Nanobody substitutions against a YhcH/YjgK/YiaL family protein

How does a binder grip a surface that water already serves well? That was the problem posed by this site on a YhcH/YjgK/YiaL family protein from Anaerococcus. Its strands and loops were rich in amides, hydroxyls and charges, with tyrosines and aliphatic side chains scattered among them. Covering a polar group costs it its hydrogen bonds to water, so a binder must repay that cost while also matching the shape of the surface.

The target sequence: MICDDISNLNKYESINENIADIINFLDSFDKSSFTTGRVDINDNLFANIQTYETSSASQRQYEVHEKYIDLQFIVSGEERIDYAFNKEYKNPYKINKDGDYFLTNDIEYFSSLTMKENSFAIFFPGEFHKPGCSLNDDSKVSKIVFKIKYE

The starting nanobody (VHH): QVQLQESGGGLVQAGGSLRLSCAASGTLSGVLLMGWYRQAPGKERELVAGIIARVGIKYADSVKGRFTISRDNAKNTVYLQMNSLKPEDTAVYYCAVIREGEGGDGPAYIYWGQGTQVTVSS

Modelled complex:
């Protein structure tokens, strides 16, 4: 897992070649015409542009991916993302939508990320993350979730 | 918004049976799981049985062969038939719906019913 300010994203280009494509996408991105939906960038990279209201951590679920690296970028607003790297979890269930979901709410040992405007986090395959949690009060967040194909 | 109304709990002797019902209403597009959780005093809430979109039915190991989950899609109602009840099954049972994408593609959100008490006496 990586968490940093978006101004530092270029320091991570050696991790995956598609990070440069994300930088180029963001350079042309216009916050004033923010439109939710999926945008295909290339054969290995797409973006899910999202707006939602945060909620209590108890109402959110952990996700884990096998086929994608997630780069989650906060365009505006704030959220807490809970993160776990251990494989010990309780009451797991798998939702296989395109073979890439695993949902649980029951992880004993986790860390919390404070995500604010211009923060990003990278989650690698096998890393549990629970986005959409309120820091204080429930609030609106706009973000882009980049999906990098992982093989 | 999802609203869940549970019914069918109560007191039963060990070896007995109960049937729980949960009627769901509101926005039901994007449902990933519809099912039942339970919470015994001093314990964490656990999945008992779930109907998982495009995957099928999952049961907790402790209830396999005794409990059966089913649904009536026309009524948006899920049922839990609980047979061969044991004192260890005593808990508050919660209906749950997990939806993907509030406002389109957002993180998963779980909706809870208010719970119904099941008490199994020895």

All structures and binding changes described here came from computation, and none was measured in an experiment. Residues were numbered sequentially along each chain, without an antibody numbering scheme.

In the starting model, the binder's CDR3 lay along target Q50, Y52 and the loop carrying Q59, R60 and Q61. Hydrophobic side chains from CDR1, CDR2 and the framework gathered around target Y93 and I95. Each design made one substitution in the parent, meaning the best design up to that point, and was ranked against it.

Design 1. With G106P in CDR3, predicted affinity decreased. The glycine had only grazed target Q50 and Y52, and the proline variant could not be placed reliably, so its contacts were unknown. Glycine allows backbone angles that proline forbids, and the loop may have needed that freedom. The starting design remained the parent.

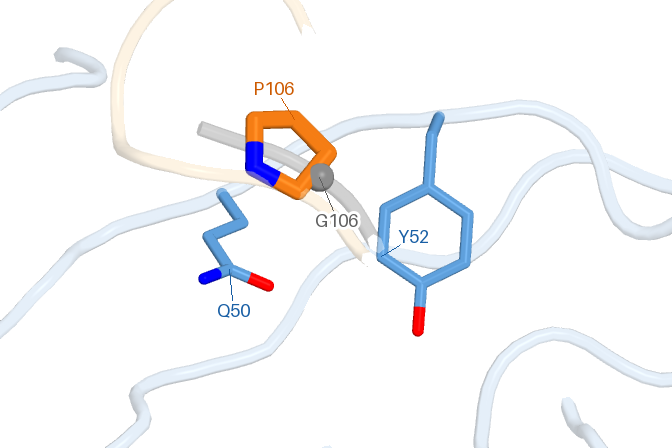
G106P near target Q50 and Y52, with the old side chain in gray, the new one in orange and target residues in blue. Each close-up shows one of several predicted models, with close polar atoms joined by dashes; only those that persist from model to model count as bonds in the text.

Design 2. The modelled interface improved with D105L, also in CDR3. The aspartate had held target Q50 through a backbone hydrogen bond. Leucine kept that bond and added side-chain packing against target G37, N48 and Q50. These uncharged strand residues probably suited a nonpolar neighbor better than a carboxylate, which is costly to strip of water. Elsewhere, binder I52 reached target Y93 and binder W112 hydrogen-bonded to the backbone of target S58, while binder E44 lost its salt bridge to target K90. This design became the parent.

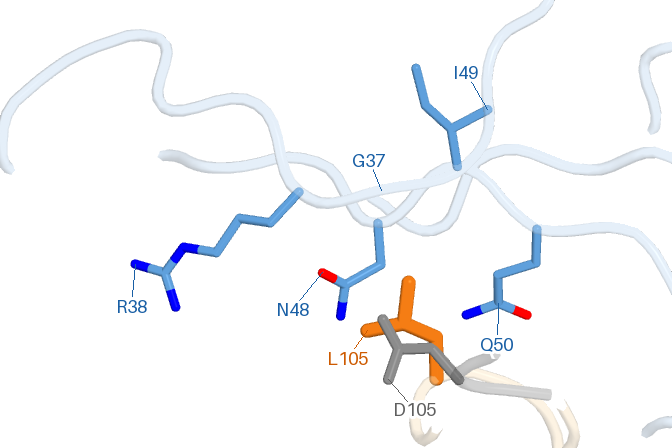
D105L beside target G37, R38, N48, I49 and Q50.

Design 3. R54D in CDR2 left predicted affinity about the same. The arginine had made only glancing contact with target K97, and the aspartate found no lasting partner. Binder L32 and L47 picked up target F102 and T104, respectively, while binder I98 left target Y93. Reversing a charge near a lysine might look attractive, but this position seemed too peripheral to matter. The parent was kept.

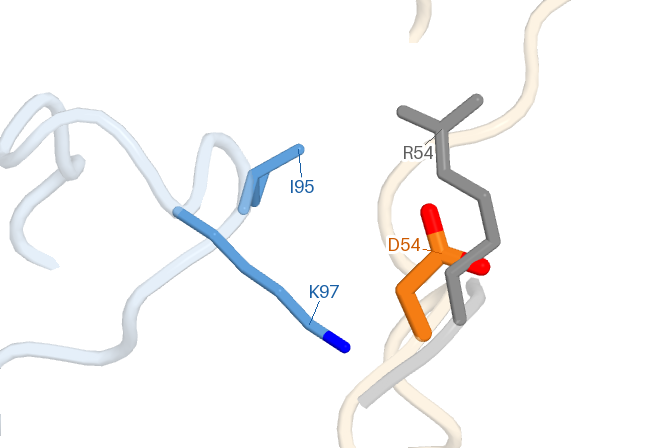
R54D with target I95 and K97.

Design 4. Y109R in CDR3 made no appreciable difference to predicted affinity. The tyrosine had rested against target S55, Q59 and R60 and hydrogen-bonded to Q59. Arginine preserved all of this except the S55 contact, despite bringing a positive charge near R60. Binder K58 also met target Y93, and binder A108 gained a backbone hydrogen bond to target R60. The flat guanidinium group may have stood in for the ring, but the substitution was not carried forward.

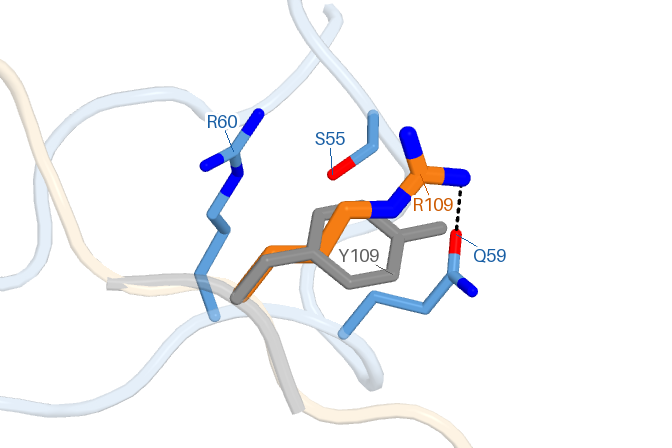
Y109R alongside target S55, Q59 and R60.

Design 5. Predicted affinity decreased sharply with P107Y in CDR3. The proline had nestled against target Y52 and P131, with its backbone hydrogen-bonded to target R60. The tyrosine variant gave no dependable bound structure. A large aromatic ring may have been too much for the space, and removing proline may also have loosened the loop. The parent retained P107.

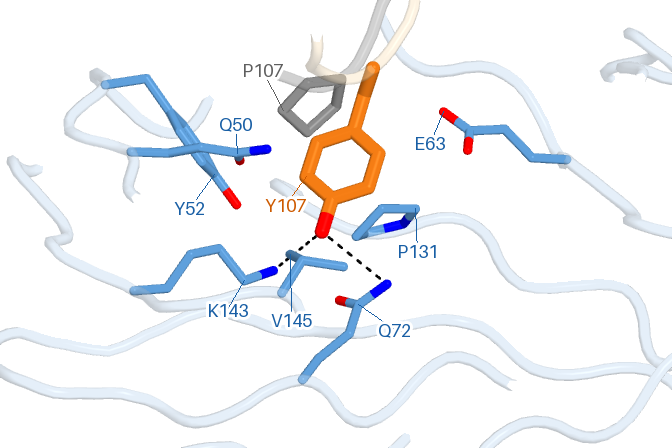
P107Y among target Q50, Y52, E63, Q72, P131, K143 and V145.

Design 6. G103E in CDR3 increased predicted affinity. Where the glycine had made no persistent contact, the glutamate formed a hydrogen bond to target T36. A carboxylate is a good acceptor, and its reach plausibly extended the interface to this polar residue. In the framework, binder E44 came against target E108 and hydrogen-bonded to its backbone, at the price of bringing like charges together. Binder I52 and I98 lost contact with target Y93, and binder Y109 with target S55, so the new bond was part of a wider adjustment. The parent now carried D105L+G103E.

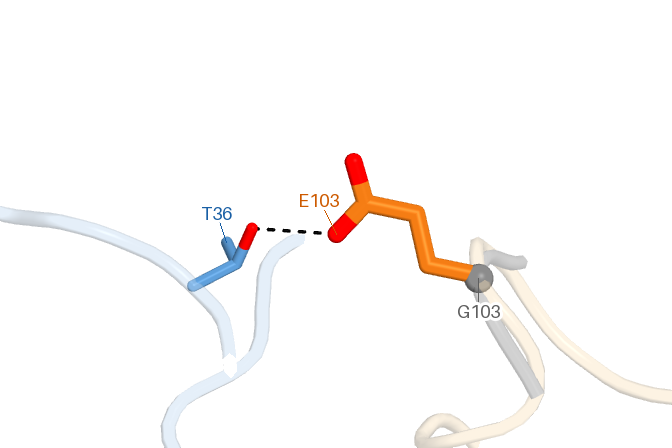
G103E and target T36.

Design 7. With P107Q, the modelled interface deteriorated severely. No trustworthy binding arrangement emerged to replace the proline's contacts with target Y52, P131 and R60. Glutamine is slimmer and more flexible than tyrosine, so aromatic bulk alone was unlikely to explain this position's sensitivity. The substitution was dropped.

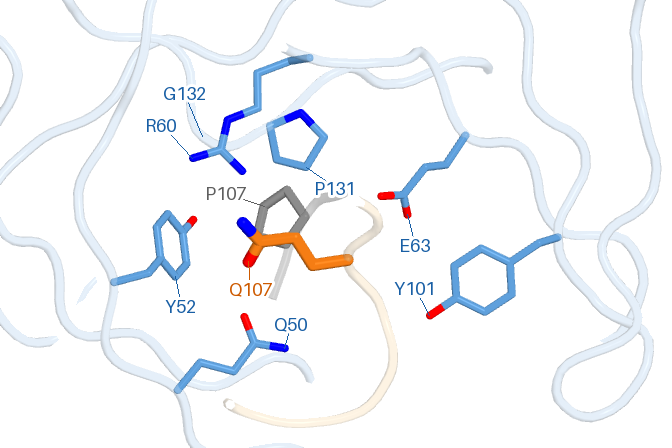
P107Q among target Q50, Y52, R60, E63, Y101, P131 and G132.

Design 8. L105Y brought a large decrease in predicted affinity. Like the leucine, the tyrosine lay against target G37 and N48 and made the backbone hydrogen bond to Q50, and it added packing with target R38 and Q50. Binder I52 and Y109 regained contacts, while binder E44 parted from target E108. The contacts did not explain so large a loss. Perhaps the ring fitted only with strain, and touching more of the target was no guarantee of a better design. The parent kept its leucine.

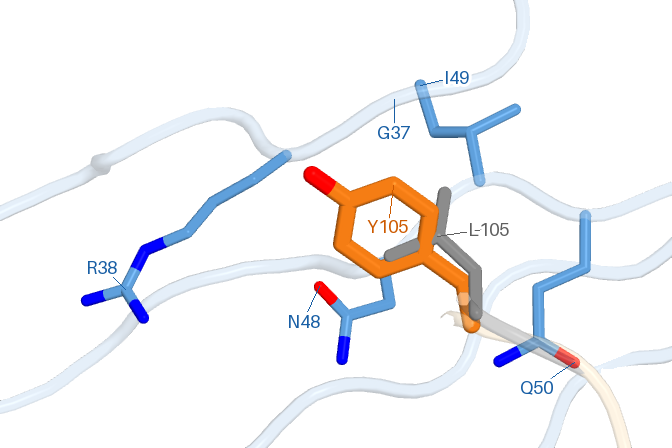
L105Y beside target G37, R38, N48, I49 and Q50.

Design 9. After I52L in CDR2, the modelled interface deteriorated. Both isomers leaned on target I95, but the variant lost the hydrogen bond from binder Y37 to target Y93, along with the hydrogen bond and packing between binder E44 and target E108. Moving the side-chain branch by one carbon may have changed how the neighboring framework sat on the target. I52 stayed.

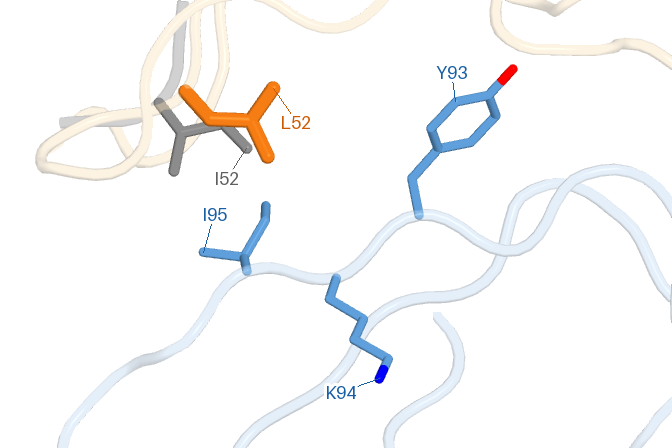
I52L with target Y93, K94 and I95.

Design 10. Y109S decreased predicted affinity. In this parent the tyrosine lay against target R60, whereas the serine hydrogen-bonded to R60 and touched target Q59. Binder L32, R45 and K58 gained contacts elsewhere, but binder Y37 and E44 lost their hydrogen bonds to target Y93 and E108. A small polar side chain apparently could not replace the broad face of the ring, and the parent stood.

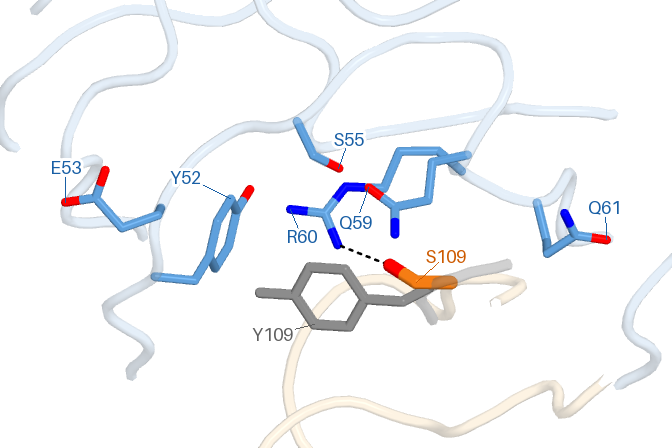
Y109S near target Y52, E53, S55, Q59, R60 and Q61.

Design 11. For P107M, predicted affinity decreased steeply. The bound position of this variant was too uncertain to interpret. Methionine could in principle offer target Y52 and P131 a nonpolar surface, as proline had, yet it fared like tyrosine and glutamine. Together, these results suggested that proline's compact shape and constrained backbone were what mattered. The parent was unchanged.

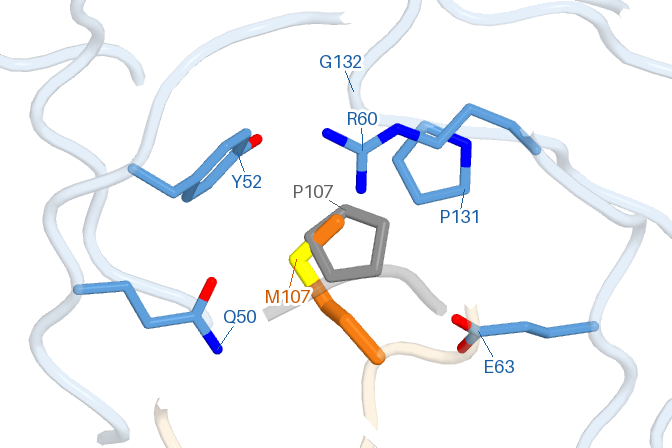
P107M among target Q50, Y52, R60, E63, P131 and G132.

Design 12. The modelled interface deteriorated greatly with L105G. The leucine's packing against target G37 and N48 disappeared, as did its backbone hydrogen bond to Q50, and the glycine merely brushed target T51 and Y52. New hydrogen bonds from binder K58 and Y109 did not make up the difference. The leucine side chain had probably helped to seat its own backbone against the target strand, and it was retained.

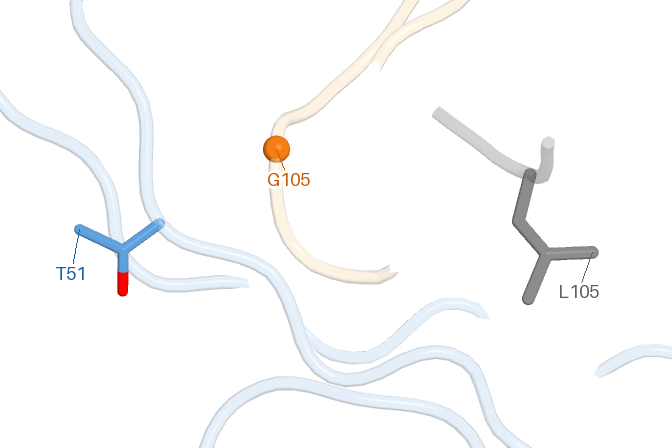
L105G near target T51, with the old binder laid onto the new pose.

Design 13. Predicted affinity decreased with L105P. Like glycine, proline only skimmed target T51 and Y52, giving up the leucine's packing and its bond to target Q50. Proline is nonpolar, but it lacks both leucine's reach and a backbone NH, and either could have mattered. Binder A108 gained contact with target L103, and binder Y109 with target S55 and Q59, which may have made the loss milder than with glycine. The parent again kept L105.

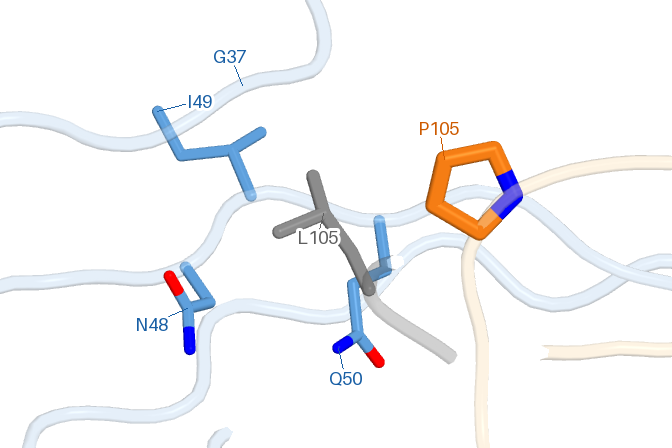
L105P with target G37, N48, I49 and Q50.

Design 14. With Y109K, the modelled interface deteriorated. The lysine ran along target Q59 and R60, where the tyrosine had rested on R60, and binder E44 lost its hold on target E108. Charge alone was an unlikely cause, since arginine had been tolerated, albeit in an earlier parent. Lysine lacked the flat end group shared by tyrosine and arginine, which may have fitted this loop better. The substitution was set aside.

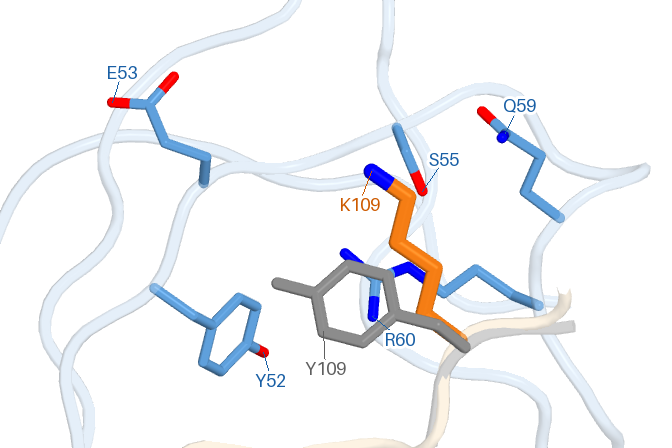
Y109K near target Y52, E53, S55, Q59 and R60.

Design 15. R54D, now made in the D105L+G103E parent, left predicted affinity essentially unchanged. Arginine and aspartate alike made only marginal contact with target K97. Binder Y109 gained contacts with target S55 and Q59, while binder E44 and L47 lost hydrogen bonds to target E108 and N105. The charge at binder position 54 again seemed unimportant, and the parent was kept.

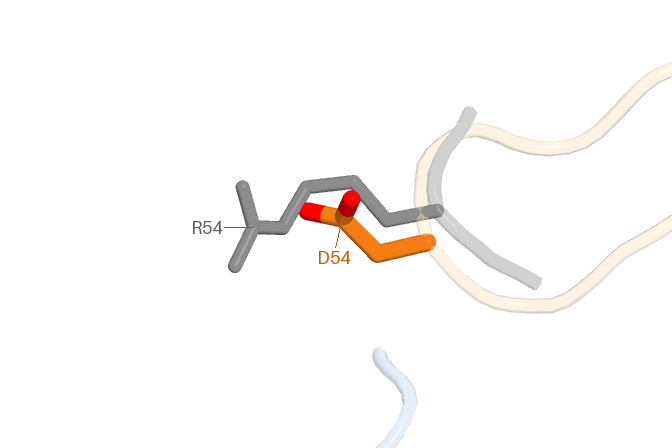
R54D, with no target residue close enough to be drawn.

The best design of the series was D105L+G103E. Its predicted affinity was far higher than that of the start, and its interface was modelled with moderate confidence.

Its sequence: QVQLQESGGGLVQAGGSLRLSCAASGTLSGVLLMGWYRQAPGKERELVAGIIARVGIKYADSVKGRFTISRDNAKNTVYLQMNSLKPEDTAVYYCAVIREGEEGLGPAYIYWGQGTQVTVSS

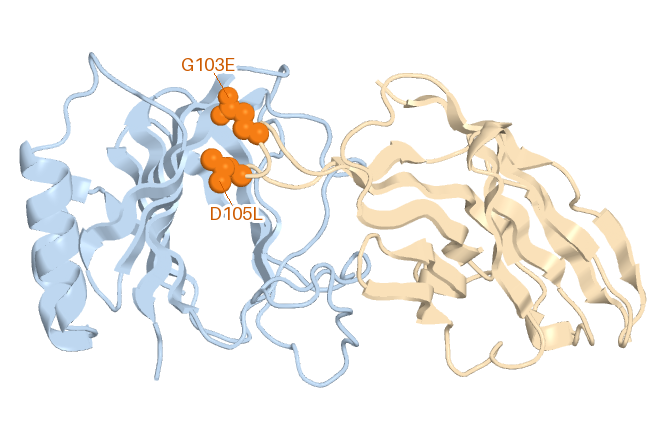
The whole final complex, with the target in pale blue, the binder in pale orange and the side chains of D105L+G103E as orange spheres.

What, then, did this target want from a binder? The predictions favored a CDR3 with leucine at 105, covering target G37 and N48 while its backbone bonded to Q50, and proline at 107, fitted against target Y52 and P131. They also favored glutamate at binder position 103, within reach of target T36, and a large side chain with a flat end, tyrosine or arginine, at 109 beside target R60. Around target Y93 and I95, the best model kept a largely hydrophobic group of binder residues, L32, L33, Y37, L47 and I52. Only position 52 was varied there, and isoleucine was preferred to leucine.

The predictions argued most strongly against replacing binder P107 or putting tyrosine or glycine at 105. They also disfavored aspartate or proline at 105, proline at 106, and serine or lysine at 109, while reversing the charge at 54 offered nothing. Polar as this site was, the predictions mostly rewarded side chains of the right size and shape, on a loop able to keep its backbone hydrogen bonds.